The target is NrdH-redoxin from Tumebacillus.

Target sequence: MKPFQITLYTKDGCTLCEKVKPILARVGQTYPLQVEEFDITTDQAVYAKYWDKIPVLAIDGEEAFVSKIAEHWLRRYLEEKKQTRAD

Starting antibody Fv, with the heavy and light chains each numbered sequentially: VH: QVQLVQSGAEVKKPGSSVKVSCKASGGSFSQSFYSWVRQAPGQGLEYLGWIFPEKDATKYNEKFKGRVTITADKSTSTAYMELSSLRSEDTAVYYCARTDIDYEYPDELEEYWGQGTMVTVSS VL: DVVMTQSPLSLPVTLGQPASISCRSSQSLLFYNGVNFLYWFQQRPGQSPRRLIYKASNRDSGVPDRFSGSGSGTDFTLKISRVEAEDVGVYYCMQSRYGPPTFGQGTKLEIK

Predicted complex (target, then binder):
Amino acid sequence: MKPFQITLYTKDGCTLCEKVKPILARVGQTYPLQVEEFDITTDQAVYAKYWDKIPVLAIDGEEAFVSKIAEHWLRRYLEEKKQTRAD
Amino acid sequence: QVQLVQSGAEVKKPGSSVKVSCKASGGSFSQSFYSWVRQAPGQGLEYLGWIFPEKDATKYNEKFKGRVTITADKSTSTAYMELSSLRSEDTAVYYCARTDIDYEYPDELEEYWGQGTMVTVSS
Amino acid sequence: DVVMTQSPLSLPVTLGQPASISCRSSQSLLFYNGVNFLYWFQQRPGQSPRRLIYKASNRDSGVPDRFSGSGSGTDFTLKISRVEAEDVGVYYCMQSRYGPPTFGQGTKLEIK
């Protein structure tokens, strides 16, 4: 199965963002994930867009979760996407 | 019309500090990013950090390990960069830059540069 | 830090001829949304830097259309289709995908 492309928008000192990382690690044992992080402080346009919204999780190009991410929400989202994927 | 005017050249001894000012005119001071970039003589550009005064938010290049402090004074529309514990390798032209973000079109950035401030560190 | 490597470092060009400057990054600057976090700056002699190109290929306001940016991932190019006397200066690429933002070492364009 093709990995889900996961982007975590984050910054240093974001405690809610740090709570998302273990969730991604656990879910990655069940679903193939390719995870990358974007430190929003590196680009001023990205910072202006997300400074009050992080953590933001984008999945296959969609902003799937904003500010709050629960493991069971993520698992349900991926299971539904797995059922509708063409491969 | 946006203009950025920086403070004048400075000669400093090793171990001292320098504070460079960048006075902005035009537009909304607090709703813009103010970045600091330096250029050692005959060398390239090096990023120091930025401030976004509206949120009082800052980001620093970790290379400087707390030697750099970037601040803003909204009442005078002035951004500041202070570099402490100066070394001879800190001799450079220090530039401020302002970036205006259009929140409807955030990829369309407008960027303005100050004239630069020469800081010379010599014993 | 992401290393940005430019070539050539010195570029003598005849007036009216094209010029091309290469920039390579040590890490991919391409993000999932198709955006490359790569910028080009010009610094004329005795002047402050000026941004020419944002997000690899977009010209800033007031930049002549003889300047164009291209490339993706780790390899990027700035082209000047017909060099004019006012184009003399040093050109820098910069990345903002990974902190801290980093610049290439510069390419000095001269008229020969």

Every structure and binding outcome here is a computed prediction, and none has been measured.

## Step 1: Heavy 57, light 37 and 97

We change A to V at heavy position 57, F to Y at light position 37 and R to Y at light position 97. Heavy A57 grazes target Y47, and light F37 rests on target F38, D43 and V46. Light R97 forms a salt bridge with target E36, hydrogen-bonds to the E37 backbone and lies against F38.

The variant is predicted to be a poorer binder than the running best, here the starting design. It has no reliable bound pose, so we cannot read its contacts or single out a substitution.

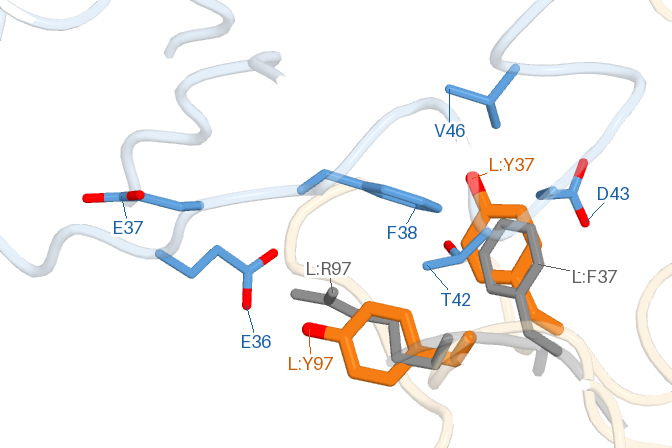
Light R to Y at position 97 and F to Y at position 37 near target E36, F38 and D43, with old side chains gray, new ones orange and target residues blue. Each close-up shows one of several predicted models, with close polar atoms joined by dashes; the text counts only contacts that most of the models share.

## Step 2: Heavy 33

Heavy F33 lies against target Q44, Y47 and A48. If we introduce F to N at position 33, we see looser predicted binding.

The antibody can no longer be placed with confidence. A small, polar asparagine probably cannot replace the broad ring covering this helix.

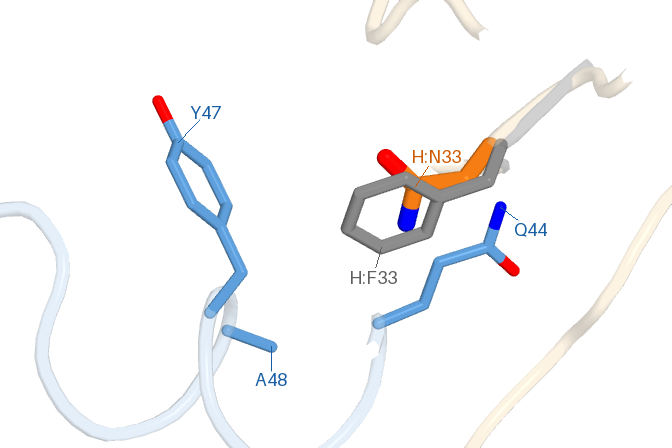
Heavy F to N at position 33, overlaid on the earlier pose beside target Q44, Y47 and A48.

## Step 3: Heavy 50, light 32 and 97

We evaluate W to E at heavy position 50, Y to F at light position 32 and R to Y at light position 97. Heavy W50 covers target T41 and Y47 and hydrogen-bonds to the T41 backbone. Light Y32 touches target T7 and G61 and hydrogen-bonds to Y9, while light R97 holds target E36 through F38.

This variant is predicted to bind far more weakly than the running best, and its pose is uncertain. Putting a charge in place of a large ring may be costly, as may losing the arginine.

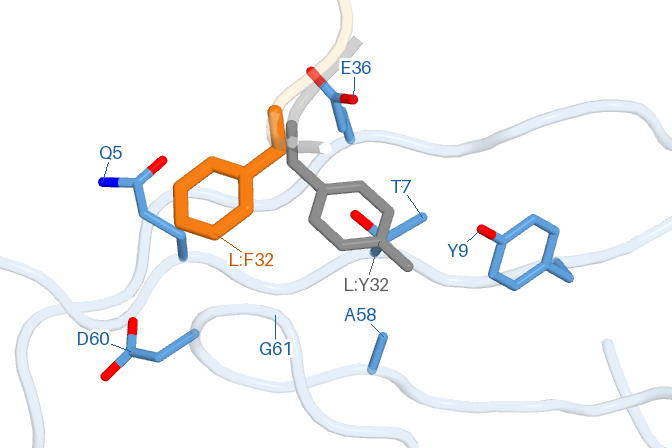
Light Y to F at position 32, overlaid on the earlier pose near target T7, Y9 and G61.

## Step 4: Heavy 99

Heavy T99 hydrogen-bonds to target Q44. With T to R at position 99, the binder is predicted to be on par with the running best.

Arginine leans against Q44 instead, perhaps making up for the lost bond. We keep threonine, since a tie leaves the running best unchanged.

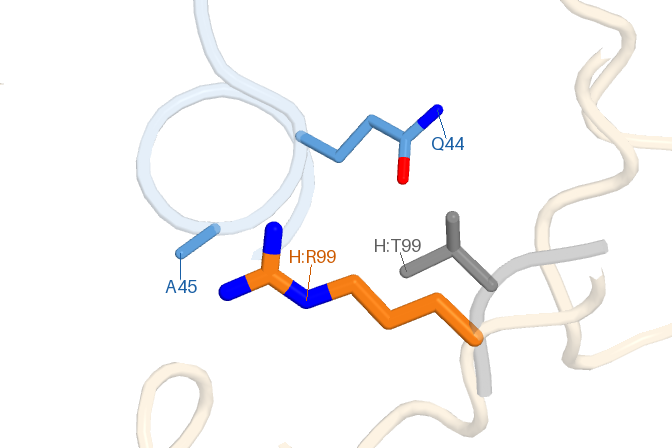
Heavy T to R at position 99, with target Q44 and A45.

## Step 5: Heavy 33, light 31

Heavy F33 covers target Q44, Y47 and A48, and light F31 sits on target strand residues T7, Y9, E36 and F38. If we introduce F to I at heavy position 33 and F to Y at light position 31, we see much looser predicted binding.

No dependable pose emerges. Losing the heavy-chain ring may hurt as in step 2, and the added hydroxyl may fit poorly against the strands.

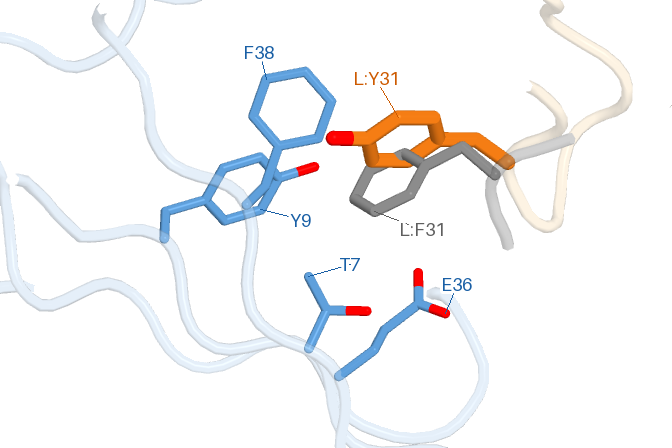
Light F to Y at position 31, overlaid on the earlier pose with target T7, Y9, E36 and F38.

## Step 6: Light 96

We evaluate S to T at light position 96. The serine touches and hydrogen-bonds to target D43, and its backbone bonds to target T42. This variant is predicted to bind more strongly than the running best, and we carry it forward.

Threonine makes the same contacts, so they do not explain the gain. Its extra methyl group may steady the loop.

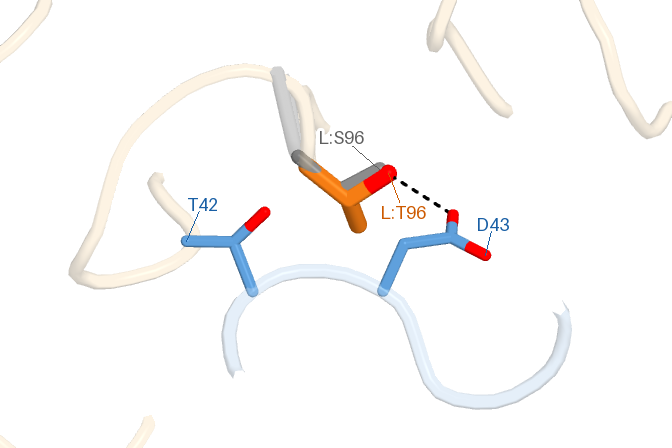
Light S to T at position 96, with target T42 and D43.

## Step 7: Light 32, 37 and 98

In the light chain we change Y to W at position 32, F to W at position 37 and Y to L at position 98. Light Y32 meets target T7, Y9, A58 and G61, light F37 covers target F38, D43 and V46, and light Y98 grazes target T42.

We can expect a poorer binder than the running best. Light W32 shifts toward target Q5, I6 and Q34 through E36, while the other new residues keep the old contacts. Light F31 loses target Y9, and light R97 loses target E37 and F38, suggesting that the larger rings displace their neighbours.

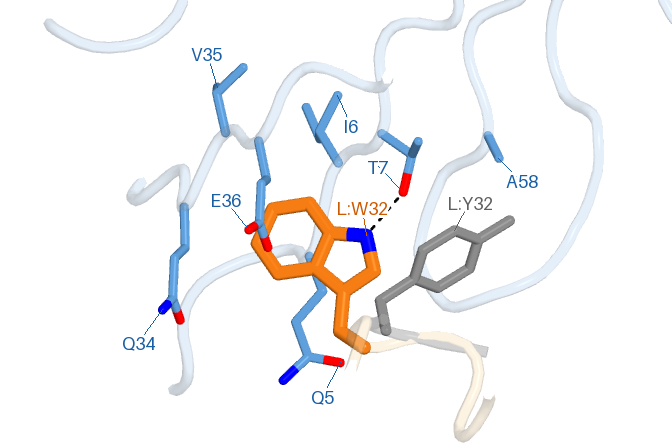
Light Y to W at position 32, with target Q5 through T7 and Q34 through E36.

## Step 8: Light 32

Light Y32 hydrogen-bonds to target Y9 and touches T7, A58 and G61. If we introduce Y to F at position 32 alone, predicted binding holds steady, and the running best stays.

Phenylalanine retains only target T7. The hydroxyl thus seems dispensable, which points to the other substitutions as the trouble in step 3.

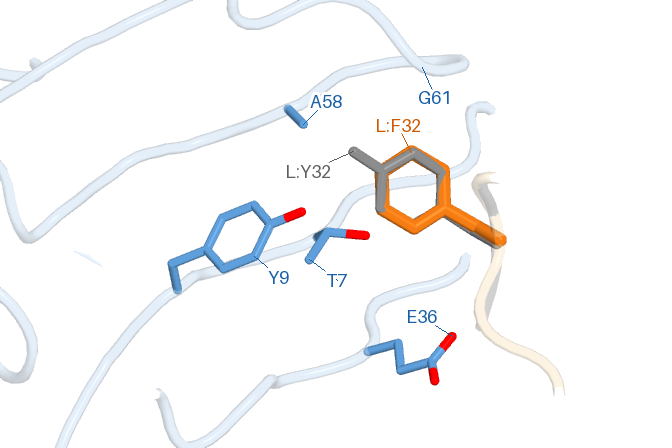
Light Y to F at position 32, with target T7, Y9, A58 and G61.

## Step 9: Heavy 107, light 31

We evaluate D to I at heavy position 107 and F to L at light position 31. Heavy D107 has no consistent target contact, while light F31 sits on target T7, Y9, E36 and F38. This variant is predicted to bind far more strongly and becomes the running best.

Light L31 keeps those partners, and heavy I107 brushes target A45. Heavy A57, I101 and Y103 gain packing against target Y47, A45 and A48 respectively, while heavy L109 leaves target A45 and light Y32 leaves target T7 and Y9. A smaller side chain and the removal of a charge may let the loops settle better, but neither substitution can be credited alone.

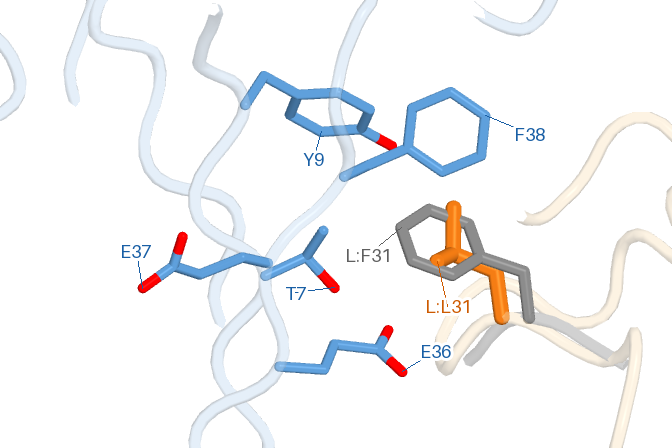
Light F to L at position 31, with target T7, Y9, E36 and F38.

## Step 10: Light 97

Light R97 still engages target E36, the E37 backbone and F38. With R to N at position 97, the prediction is a far poorer binder than the running best.

Its pose is unresolved. Asparagine is neutral and probably too short to span these partners.

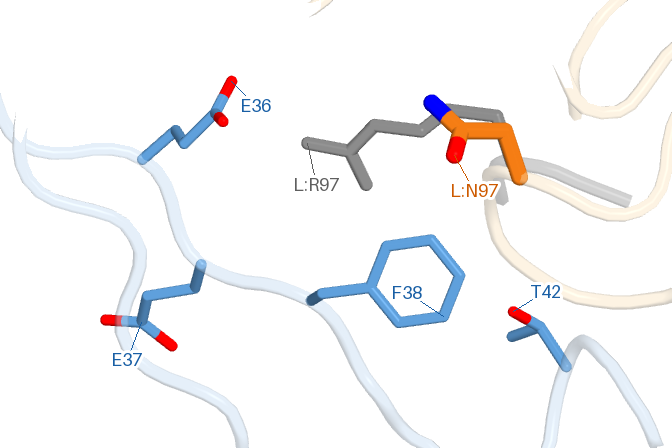
Light R to N at position 97, overlaid on the earlier pose near target E36, E37 and F38.

## Step 11: Heavy 101

Heavy I101 rests on target A45 and A48. If we introduce I to F at position 101, we see little change in predicted binding, so isoleucine stays.

The ring touches target Q44 and A45, apparently trading one patch of helix for an equivalent one.

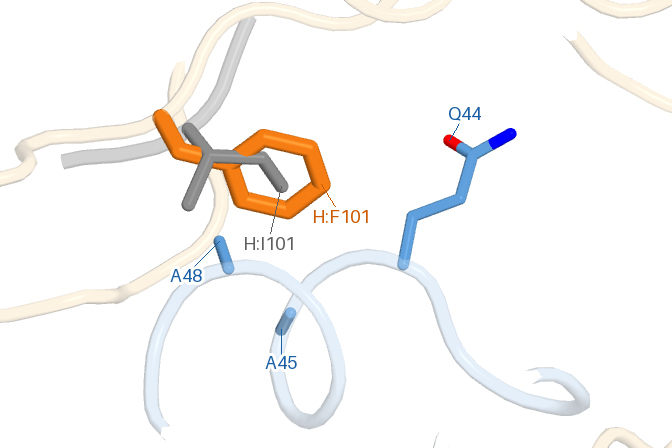
Heavy I to F at position 101, with target Q44, A45 and A48.

## Step 12: Heavy 106

We evaluate P to V at heavy position 106, where proline touches target K49. This variant is predicted to bind about as strongly as the running best and is not kept.

Valine retains K49 and also reaches target A45, a contact that seems to add little.

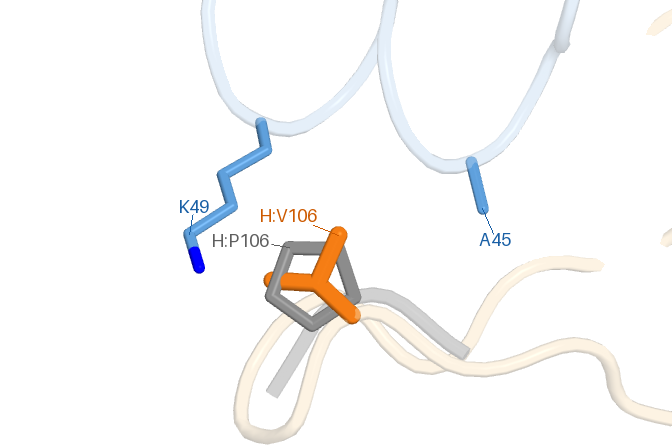
Heavy P to V at position 106, with target A45 and K49.

## Step 13: Light 97

Changing R to G at light position 97 removes the side chain that meets target E36, E37 and F38. The variant is predicted to be a far poorer binder than the running best.

Glycine only skims target F38 and T42. Heavy Y47 also loses a hydrogen bond to target Q44, and light L31 and T96 lose packing against target T7 and D43 respectively. The arginine appears to brace the wider interface.

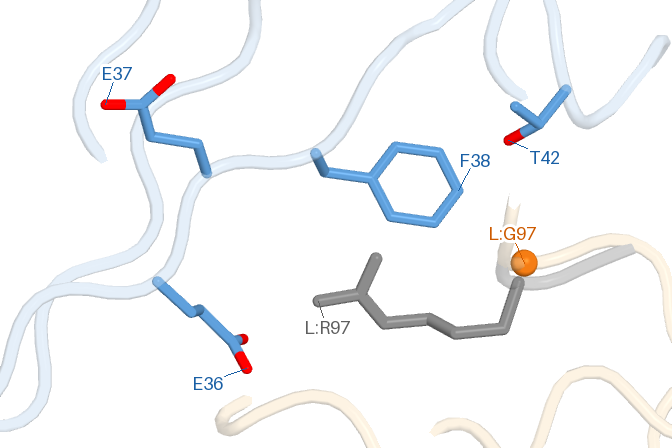
Light R to G at position 97, with target E36, E37, F38 and T42.

## Step 14: Heavy 101, light 99

Heavy I101 touches target A45 and A48, and light G99 grazes target T42. If we introduce I to V at heavy position 101 and G to N at light position 99, predicted binding stays level, and we keep neither.

Valine retains only A48. Asparagine touches T42 and hydrogen-bonds to target D39 and T41, but heavy K59 loses its salt bridge and hydrogen bond to that same pair. The new bonds probably just replace the old.

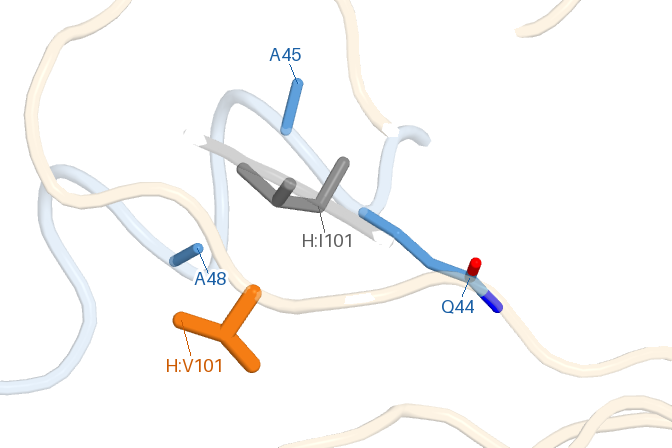
Heavy I to V at position 101, with target Q44, A45 and A48.

## Step 15: Heavy 101, light 96

We evaluate I to L at heavy position 101 and T to E at light position 96. The isoleucine rests on target A45 and A48, and the threonine bonds to target T42 and D43. This variant is predicted to bind far more weakly than the running best.

The antibody shifts, leaving heavy L101 without a stable contact and light E96 in a salt bridge with target K68. Repulsion between glutamate and D43 is a plausible cause, though it is not tested alone.

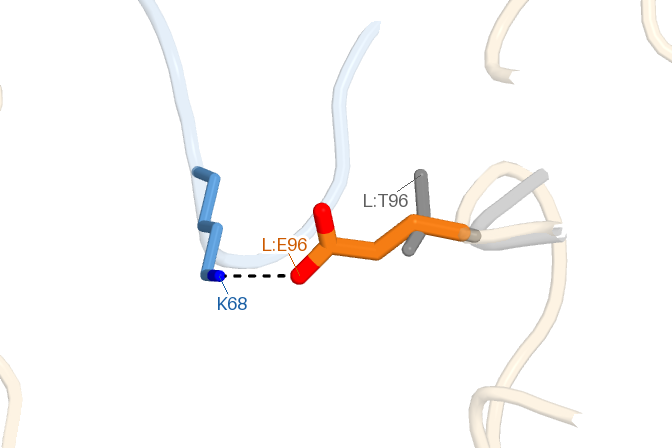
Light T to E at position 96 near target K68, with the old binder overlaid on the new pose.

## Step 16: Heavy 35 and 106, light 32

We change S to N at heavy position 35, P to A at heavy position 106 and Y to F at light position 32. Heavy S35 hydrogen-bonds to target Q44, and heavy P106 touches target K49. Light Y32 now lies on target Q5, I6, Q34 and E36, bonding to E36 through its own backbone.

The prediction is a better binder than the running best, so all three carry forward. Each new residue keeps its predecessor's contacts, while heavy Y47 loses its bond to target Q44 and heavy A57 leaves target Y47. These contacts do not explain the gain or show which substitution supplies it.

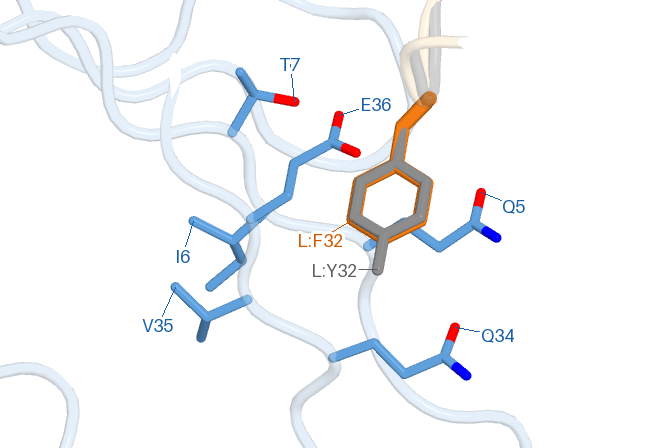
Light Y to F at position 32, with target Q5, I6, Q34 and E36.

## Step 17: Light 31 and 37

Light L31 sits on target T7, Y9, E36 and F38, and light F37 on target F38, D43 and V46. If we introduce L to Y at position 31 and F to I at position 37, we see far looser predicted binding than with the running best.

Tyrosine gives up target T7 and Y9 and hydrogen-bonds to T42, while isoleucine keeps only D43. Despite some new contacts elsewhere, heavy W50, heavy T99 and light Y39 lose their hydrogen bonds to target T41, Q44 and D43 respectively. Altered packing in this loop may misalign those polar groups.

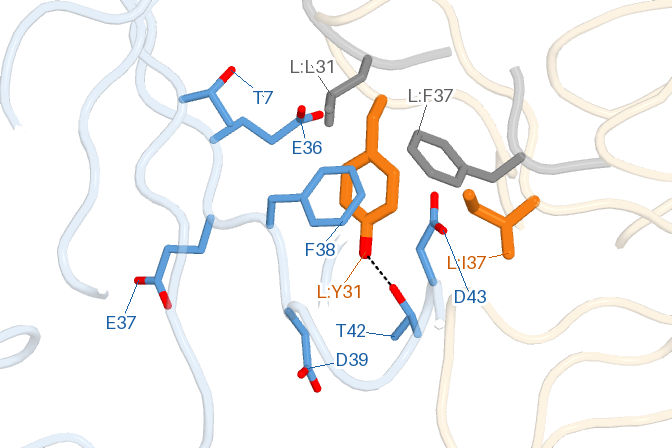
Light L to Y at position 31 and F to I at position 37, with target T7, E36, F38, T42 and D43.

## What the predictions favor

The best design comes from step 16 and is predicted to bind far better than the start. It carries heavy N35, A106 and I107 and light L31, F32 and T96.

Final sequence: VH: QVQLVQSGAEVKKPGSSVKVSCKASGGSFSQSFYNWVRQAPGQGLEYLGWIFPEKDATKYNEKFKGRVTITADKSTSTAYMELSSLRSEDTAVYYCARTDIDYEYAIELEEYWGQGTMVTVSS VL: DVVMTQSPLSLPVTLGQPASISCRSSQSLLLFNGVNFLYWFQQRPGQSPRRLIYKASNRDSGVPDRFSGSGSGTDFTLKISRVEAEDVGVYYCMQTRYGPPTFGQGTKLEIK

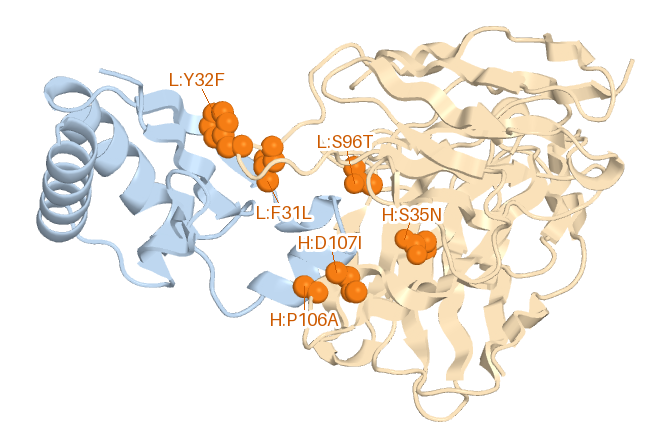
The final complex, with the target pale blue, the binder pale orange and side chains that differ from the start as orange spheres.

Along the target's helical stretch from T41 to K49, the predictions favor aromatic rings at heavy 33, heavy 50 and light 37. Neutral hydrogen-bonding residues sit among them, with light T96 and Y39 on target D43 and heavy N35 and T99 on target Q44. Heavy K59 and light K55 pair with target D39 and D43 respectively. Heavy 101 and 106 tolerate several nonpolar side chains.

On the target's strands, the predictions favor leucine at light 31, tested together with isoleucine at heavy 107, and accept phenylalanine or tyrosine at light 32. The clearest preference is for arginine at light 97, which holds the target's E37 backbone and F38 even though the final model lacks its salt bridge to E36.

The predictions argue against replacing that arginine or removing the ring at heavy 33. On evidence from combined substitutions only, they also disfavor glutamate at heavy 50 or light 96, tyrosine at light 31, tryptophan at light 32, and the tested replacements for phenylalanine at light 37.